Mutations in a nanobody designed against a Pcc1-like KEOPS subunit

The target is the KEOPS complex Pcc1-like subunit from Methanomicrobiales: MSLISGKITTYHRNAECVAKAIASDNLKSMQTNSKGNTVITEIKGNKLRSIIASVDDYLMNLSISEDVCSYISEK

The starting design is a 118-residue nanobody: QVQLVESGGGLVQPGGSLRLSCVASGFTVSDFVMNWFRQAPGKEREFVAGVGLFFGKTYYADSVKGRFTVSRDDAKNTVYLQMNSLKPEDTGVYYCKRSSLDPALILWGQGTQVTVSS

Folding the sequences together gives this model.
């Protein structure tokens, strides 16, 4: 049985906003935090297809959160 | 040249249908998360629908679920938004977005106007 882990690091003008929006939607296999301008999401699992599906969901949520948080940061 | 061009918007009566197209040039749509957003006058831009990267899973805002269908045609390098049962609150400019982990690679189209009025 393989243990698979990954980390996605992205940069944002308002990383805290992005991380909080994503964390509320990432309730299971993912842990999302912010530090400075970065959002760091850790993913663990033992089935590659399940991890890829989770990354698909994460990237969609990231796209949505980034747009929302860009608008807010303009204030 | 890298660009997104939306088309298919117009004036339609409530209950009608429209199909929006987003034609991509200079890159392959299946390499990115592709989204539709919309913006009504005086309101914030909001997510409508999107297509995931790896499995092509489709995602929808609650306000459009069951009425809108997003799809991707890799052969035509085009993303579609089929809009059925249109309501006045669907009125706005609809934008196609290429999402990326690199913010310099995020790309927006110029938008296409959708007006739903009786």
């Amino acid at each position: 049985m393989s243990l698979i882990s990954g980390k996605i690091t992205t940069y944002h003008r308002n990383a805290e906003c992005v991380a909080k929006a994503i964390a509320s939607d990432n309730l299971k296999s993912m842990q999302t935090n912010s530090k400075g301008n970065t959002v760091i999401t850790e993913i663990k699992g033992n089935k590659l297809r399940s991890i890829i599906a989770s990354v698909d969901d994460y990237l969609m949520n990231l796209s949505i959160s980034e747009d929302v948080c860009s608008y807010i940061s303009e204030k | 040249q890298v660009q997104l061009v939306e088309s298919g918007g117009g004036l339609v009566q409530p209950g009608g249908s429209l199909r929006l197209s987003c034609v991509a040039s200079g890159f392959t749509v299946s390499d990115f998360v592709m989204n539709w957003f919309r913006q009504a006058p005086g309101k914030e831009r909001e997510f409508v629908a999107g297509v995931g990267l790896f499995f092509g899973k489709t995602y929808y805002a609650d306000s459009v679920k069951g009425r809108f269908t997003v799809s991707r045609d890799d052969a035509k390098n085009t993303v579609y938004l089929q809009m059925n049962s249109l309501k006045p609150e669907d009125t706005g400019v609809y934008y196609c977005k290429r999402s990326s982990l690199d913010p310099a690679l995020i790309l927006w189209g110029q938008g296409t106007q959708v007006t739903v009025s009786s």

The site is a mostly helical surface running from target Arg49 to Tyr71, beside a strand and loop carrying Thr10 to Arg13. The binder's CDR2 meets the Arg49 end, CDR1 and CDR3 cover the middle, and framework residues extend to Asp67 and Tyr71. Numbering is sequential along each chain and follows no antibody scheme. All structures and changes in binding are predictions, and none is measured. Each trial alters the current lead, initially the starting design, and is compared with it.

The first trial, F55W, enlarges a CDR2 ring that rests against target Arg49, Ile52 and Ala53 while its backbone hydrogen-bonds to Asp56. The variant ranks far worse, and the model cannot place it reliably. The larger indole may not fit the space that phenylalanine fills.

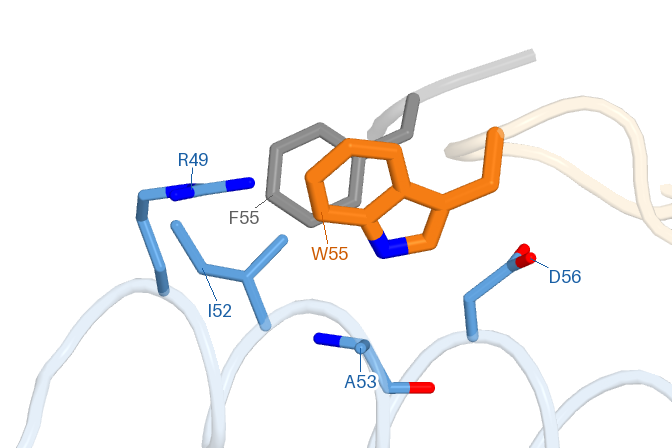
F55W beside target Arg49, Ile52, Ala53 and Asp56, with the old side chain gray, the new one orange and target residues blue. These views use one predicted model apiece and draw its polar contacts as dashes; the text counts only contacts that most of the models share.

T58L replaces a CDR2 threonine that has no consistent contact with the target. The design ranks better and becomes the current lead. Leucine makes no lasting contact either, so the interface does not explain the gain.

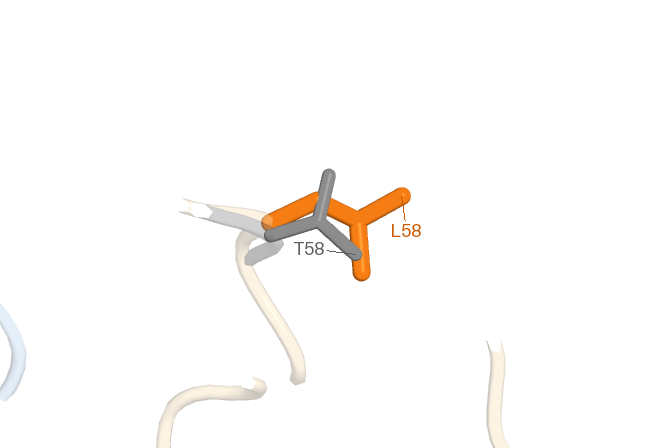
T58L, with no target residue near enough to draw.

G50E puts an acid at a CDR2 glycine that just brushes target Met60. By the model, this variant is far less likely to bind, and its position is uncertain. There is probably little room for a side chain here, particularly a charged one.

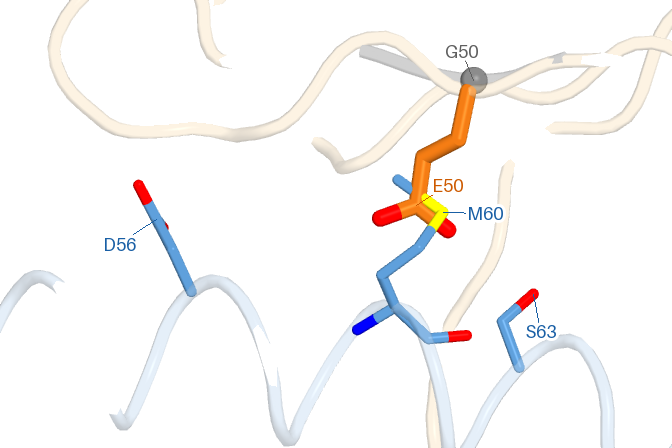
G50E laid onto the earlier pose, with target Asp56, Met60 and Ser63.

In CDR3, K97F exchanges a lysine that hydrogen-bonds to both the backbone and side chain of target Ser63. It ranks far worse, with no dependable complex. A phenyl ring cannot donate those bonds, which may account for the drop.

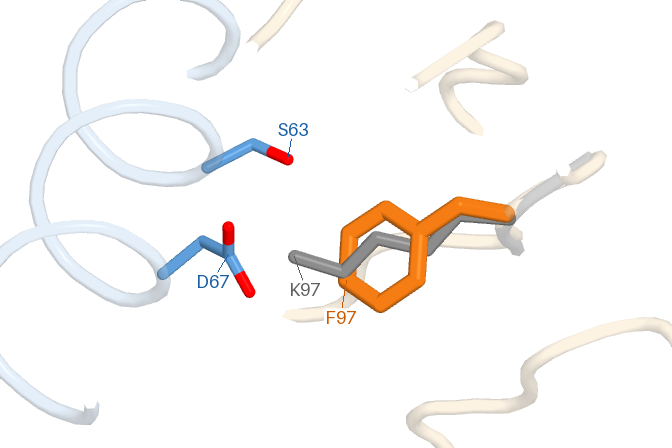
K97F laid onto the earlier pose, with target Ser63 and Asp67.

S99L changes another CDR3 hydrogen-bond partner of target Ser63. The result is more likely to bind, by the model, and takes over as the current lead. Leu99 lies against target Leu59 and Ser63. Binder Pro103 gains contact with target Tyr11 and binder Ile106 with Glu66, while Leu59 loses binder Leu101. Nonpolar coverage here seems worth more than serine's hydrogen bond.

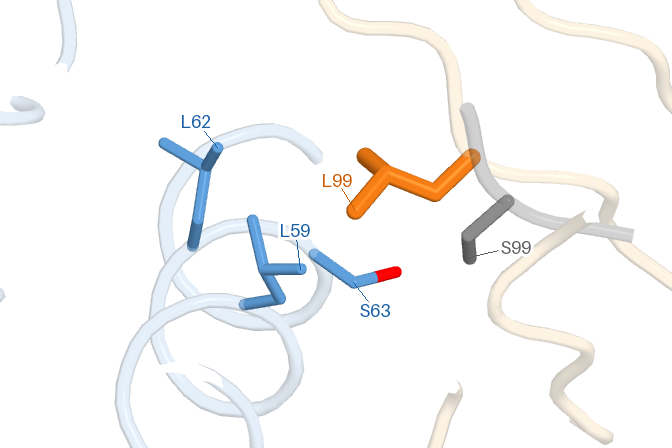
S99L with target Leu59, Leu62 and Ser63.

I106N makes a polar residue of the CDR3 isoleucine touching target Glu66. The ranking is about the same, and the lead is kept. Asn106 has no persistent target contact, the binder's Lys97 loses a salt bridge to Glu66, and its Trp108 leaves Asp67. In possible compensation, binder Leu101 forms a backbone hydrogen bond with target Tyr11, and binder Pro103 reaches His12 and Glu66.

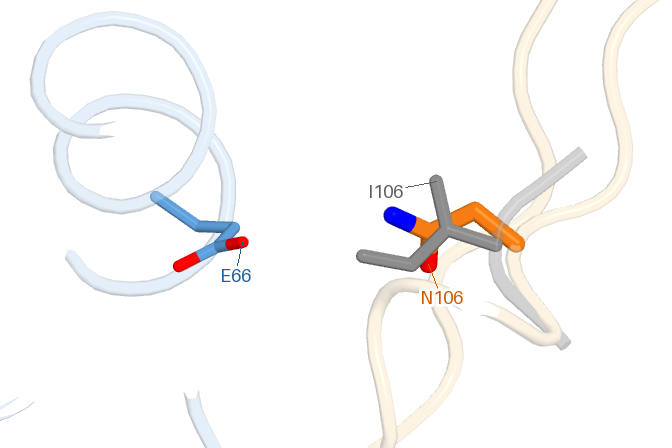
I106N with target Glu66.

Y59H+P103R alters a CDR2 tyrosine that hydrogen-bonds to target Asp57 and covers Met60, together with the CDR3 proline against target Tyr11. The pair ranks far worse and yields no trustworthy arrangement. Histidine may fall short of Asp57, or arginine may reshape CDR3; the trial cannot separate them.

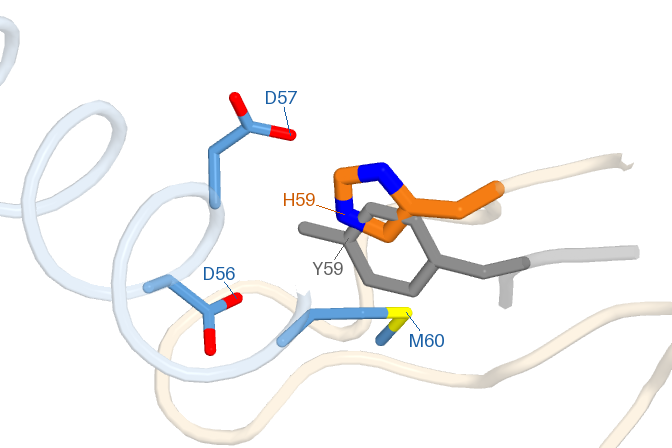
Y59H with target Asp56, Asp57 and Met60.

N35R+L53V changes the CDR1 asparagine bonded to target Ser63 and a CDR2 leucine that touches target Leu59 and bonds through its backbone to Asp56. The model finds binding far less likely and settles on no clear complex. Arginine could crowd the center of the interface, although valine could also disturb CDR2.

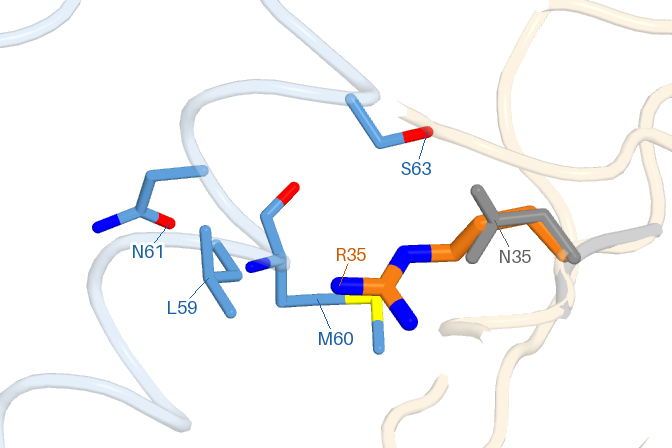
N35R laid onto the earlier pose, with target Leu59, Met60, Asn61 and Ser63.

F54H+L99W replaces the CDR2 ring lying on target Ile52, Val55 and Asp56, and the CDR3 leucine on target Leu59 and Ser63. This variant ranks about level with the lead and is not adopted. His54 gives up Val55 but adds a hydrogen bond to Asp56, while Trp99 additionally reaches Leu62 and hydrogen-bonds to Glu66. Binder Val33 and Leu53 lose target Leu59, and Leu53 also loses its bond to Asp56, so gains and losses may cancel.

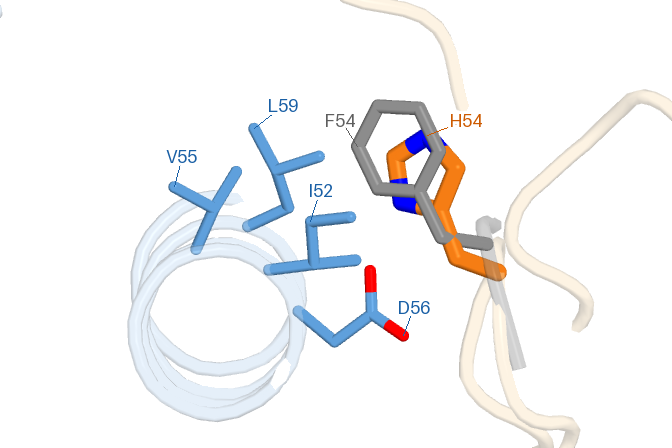
F54H with target Ile52, Val55, Asp56 and Leu59.

N35D+G50I revisits the binder asparagine at target Ser63 and the binder glycine near Met60. It ranks far worse, without a reliable placement. Isoleucine would be too bulky if position 50 is as tight as G50E suggests, but aspartate also removes a hydrogen-bond donor, and either could be responsible.

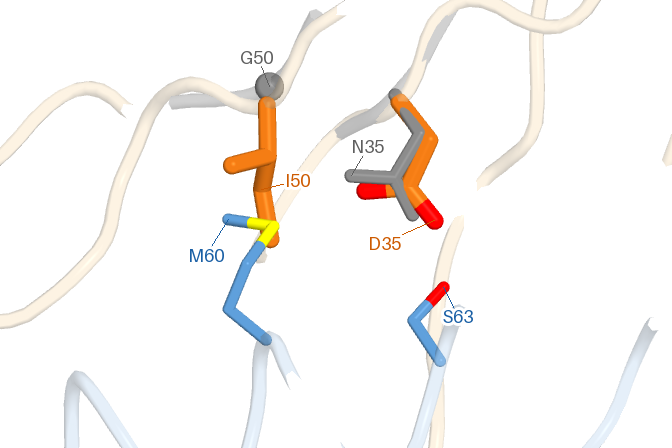
N35D+G50I laid onto the earlier pose, with target Met60 and Ser63.

L101I swaps the CDR3 leucine against target Thr10 for its isomer. Predicted binding is essentially unchanged, so the lead stands. Isoleucine keeps Thr10 and adds a backbone hydrogen bond with target Tyr11, which appears insufficient to raise the ranking.

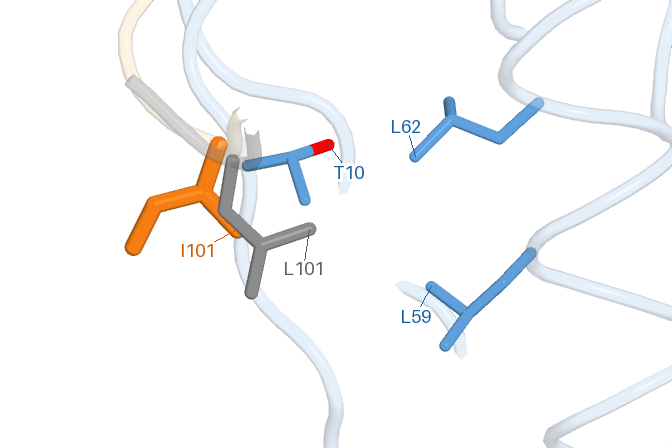
L101I with target Thr10, Leu59 and Leu62.

Y59I changes only the binder tyrosine that engages target Asp57 and Met60. The design is far less likely to bind, by the model, and cannot be positioned with confidence. Isoleucine lacks both ring and hydroxyl. Together with the earlier histidine variant, this suggests a need for tyrosine's long, polar-tipped ring.

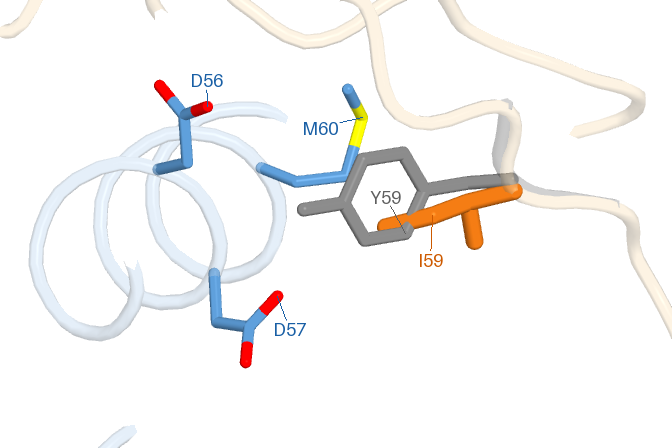
Y59I laid onto the earlier pose, with target Asp56, Asp57 and Met60.

L99P introduces proline where the binder's leucine meets target Leu59 and Ser63. A far worse ranking follows, and the complex is poorly defined. Since serine, leucine and tryptophan are all accommodated, the likely problem is proline's restricted backbone and missing amide hydrogen.

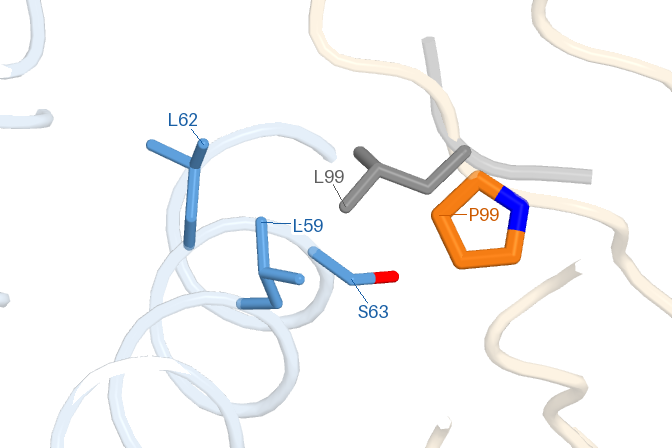
L99P with target Leu59, Leu62 and Ser63.

V51F enlarges a CDR2 valine that only grazes target Met60. It ranks far worse, and no convincing complex emerges. That marginal contact explains little. This position usually points into the nanobody core, where a ring might distort the base of CDR2.

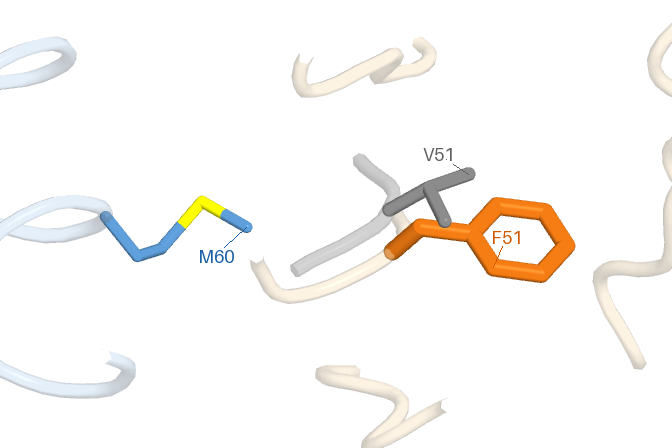
V51F with target Met60.

G56K+L101H changes a CDR2 glycine at the edge of target Asp56 and the CDR3 leucine on target Thr10. The combination ranks better and is carried forward as the current lead. Lys56 still hardly contacts Asp56. His101 trades Thr10 for contact and a backbone hydrogen bond with target Tyr11, binder Pro103 gains His12, and binder Leu99 loses target Leu59. A better fit along the strand or added positive charge near the acidic helix could help, but neither mutation is tested alone.

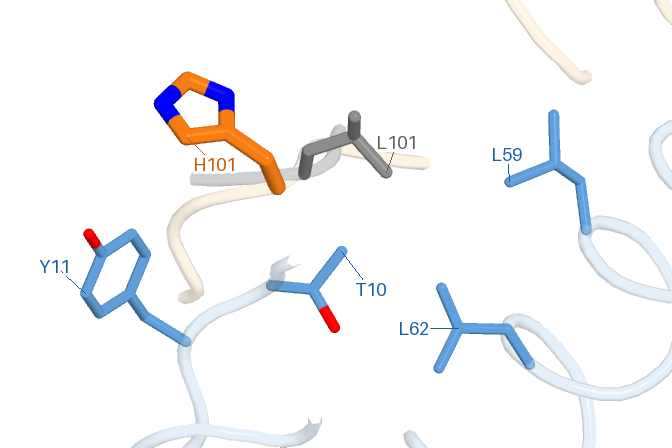
L101H with target Thr10, Tyr11, Leu59 and Leu62.

V33A+H101R shortens the CDR1 valine on target Leu59 and Met60 and replaces the CDR3 histidine at target Tyr11. By the model, binding becomes far less likely, with no well-defined complex. Alanine may leave a hydrophobic gap, or arginine may fit poorly along the strand.

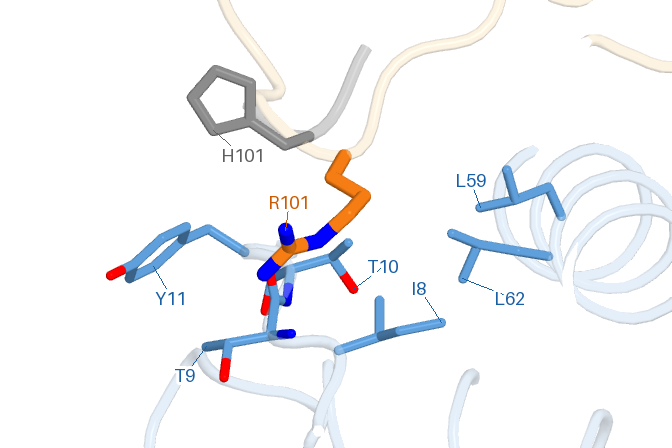
H101R laid onto the earlier pose, with target Ile8, Thr9, Thr10, Tyr11, Leu59 and Leu62.

D102Y replaces a CDR3 aspartate in slight contact with target Tyr11. The variant ranks far worse and has no dependable placement. The contacts offer no explanation, though aspartate before a proline often stabilizes a turn.

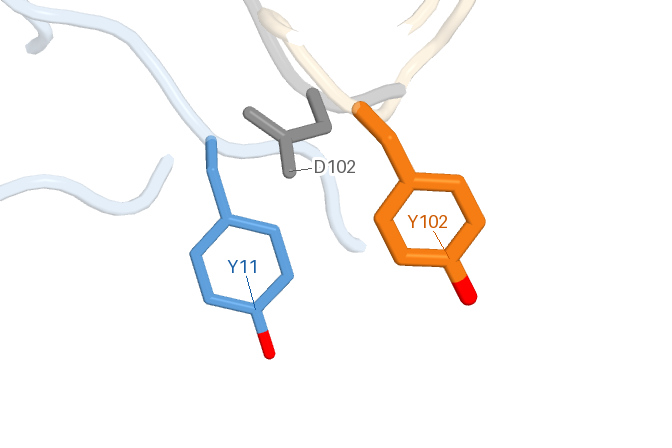
D102Y laid onto the earlier pose, with target Tyr11.

V51G+D102M changes the binder valine bordering target Met60 and the binder aspartate bordering Tyr11. This pair ranks far worse, and the model again fails to place it securely. Both residues may support loop shape, although their separate effects here are unknown.

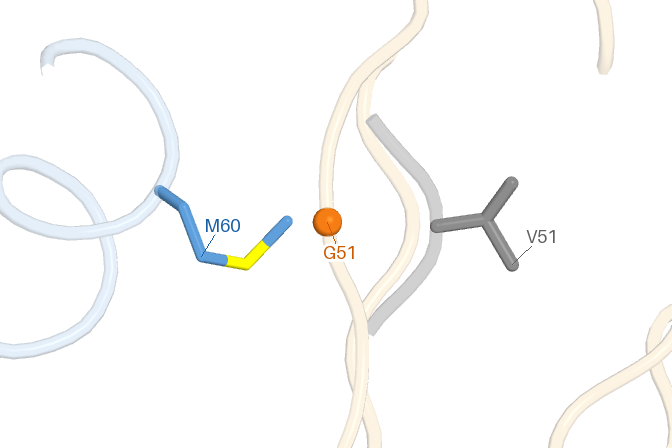
V51G laid onto the earlier pose, with target Met60.

The best design carries G56K+T58L+S99L+L101H and ranks far better than the start, with a moderately confident predicted interface. Its sequence is: QVQLVESGGGLVQPGGSLRLSCVASGFTVSDFVMNWFRQAPGKEREFVAGVGLFFKKLYYADSVKGRFTVSRDDAKNTVYLQMNSLKPEDTGVYYCKRLSHDPALILWGQGTQVTVSS

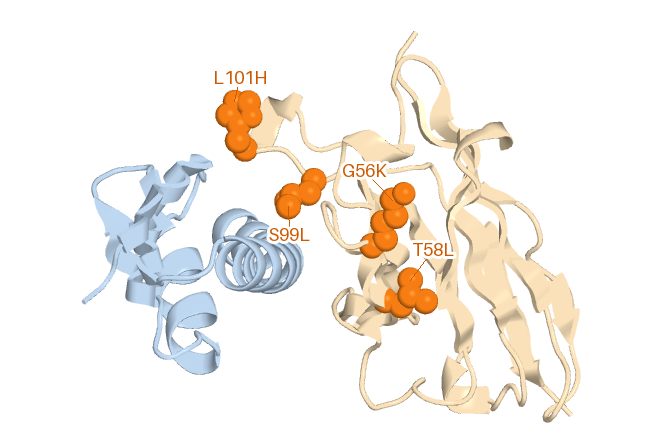
The final complex, with the target pale blue, the binder pale orange and side chains that differ from the start as orange spheres.

On this target, the predictions favor aromatic CDR2 side chains along the helix: binder Phe54 and Phe55 over target Ile52, with backbone bonds to Asp56, and binder Tyr59 across target Asp57 and Met60. Target Leu59 and Met60 take nonpolar cover from binder Val33, Phe47 and Leu53. Target Ser63 suits hydrogen-bonding partners at binder positions 35 and 97, with leucine preferred to serine at 99. Binder Lys57, Lys97 and Arg45 pair with target Asp57, Glu66 and Asp67, respectively, although only Lys97 is tested. Binder His101 and Pro103 extend the interface along target Tyr11 to Arg13. Leu58 is favored without direct contact, and Lys56 only in combination with His101.

The predictions argue against tryptophan at binder position 55, proline at 99, and replacing Tyr59 or Lys97 with purely nonpolar residues. They also favor leaving binder Gly50, Val51 and Asp102 alone, since every variant altering them ranks far worse despite their slight contact with the target.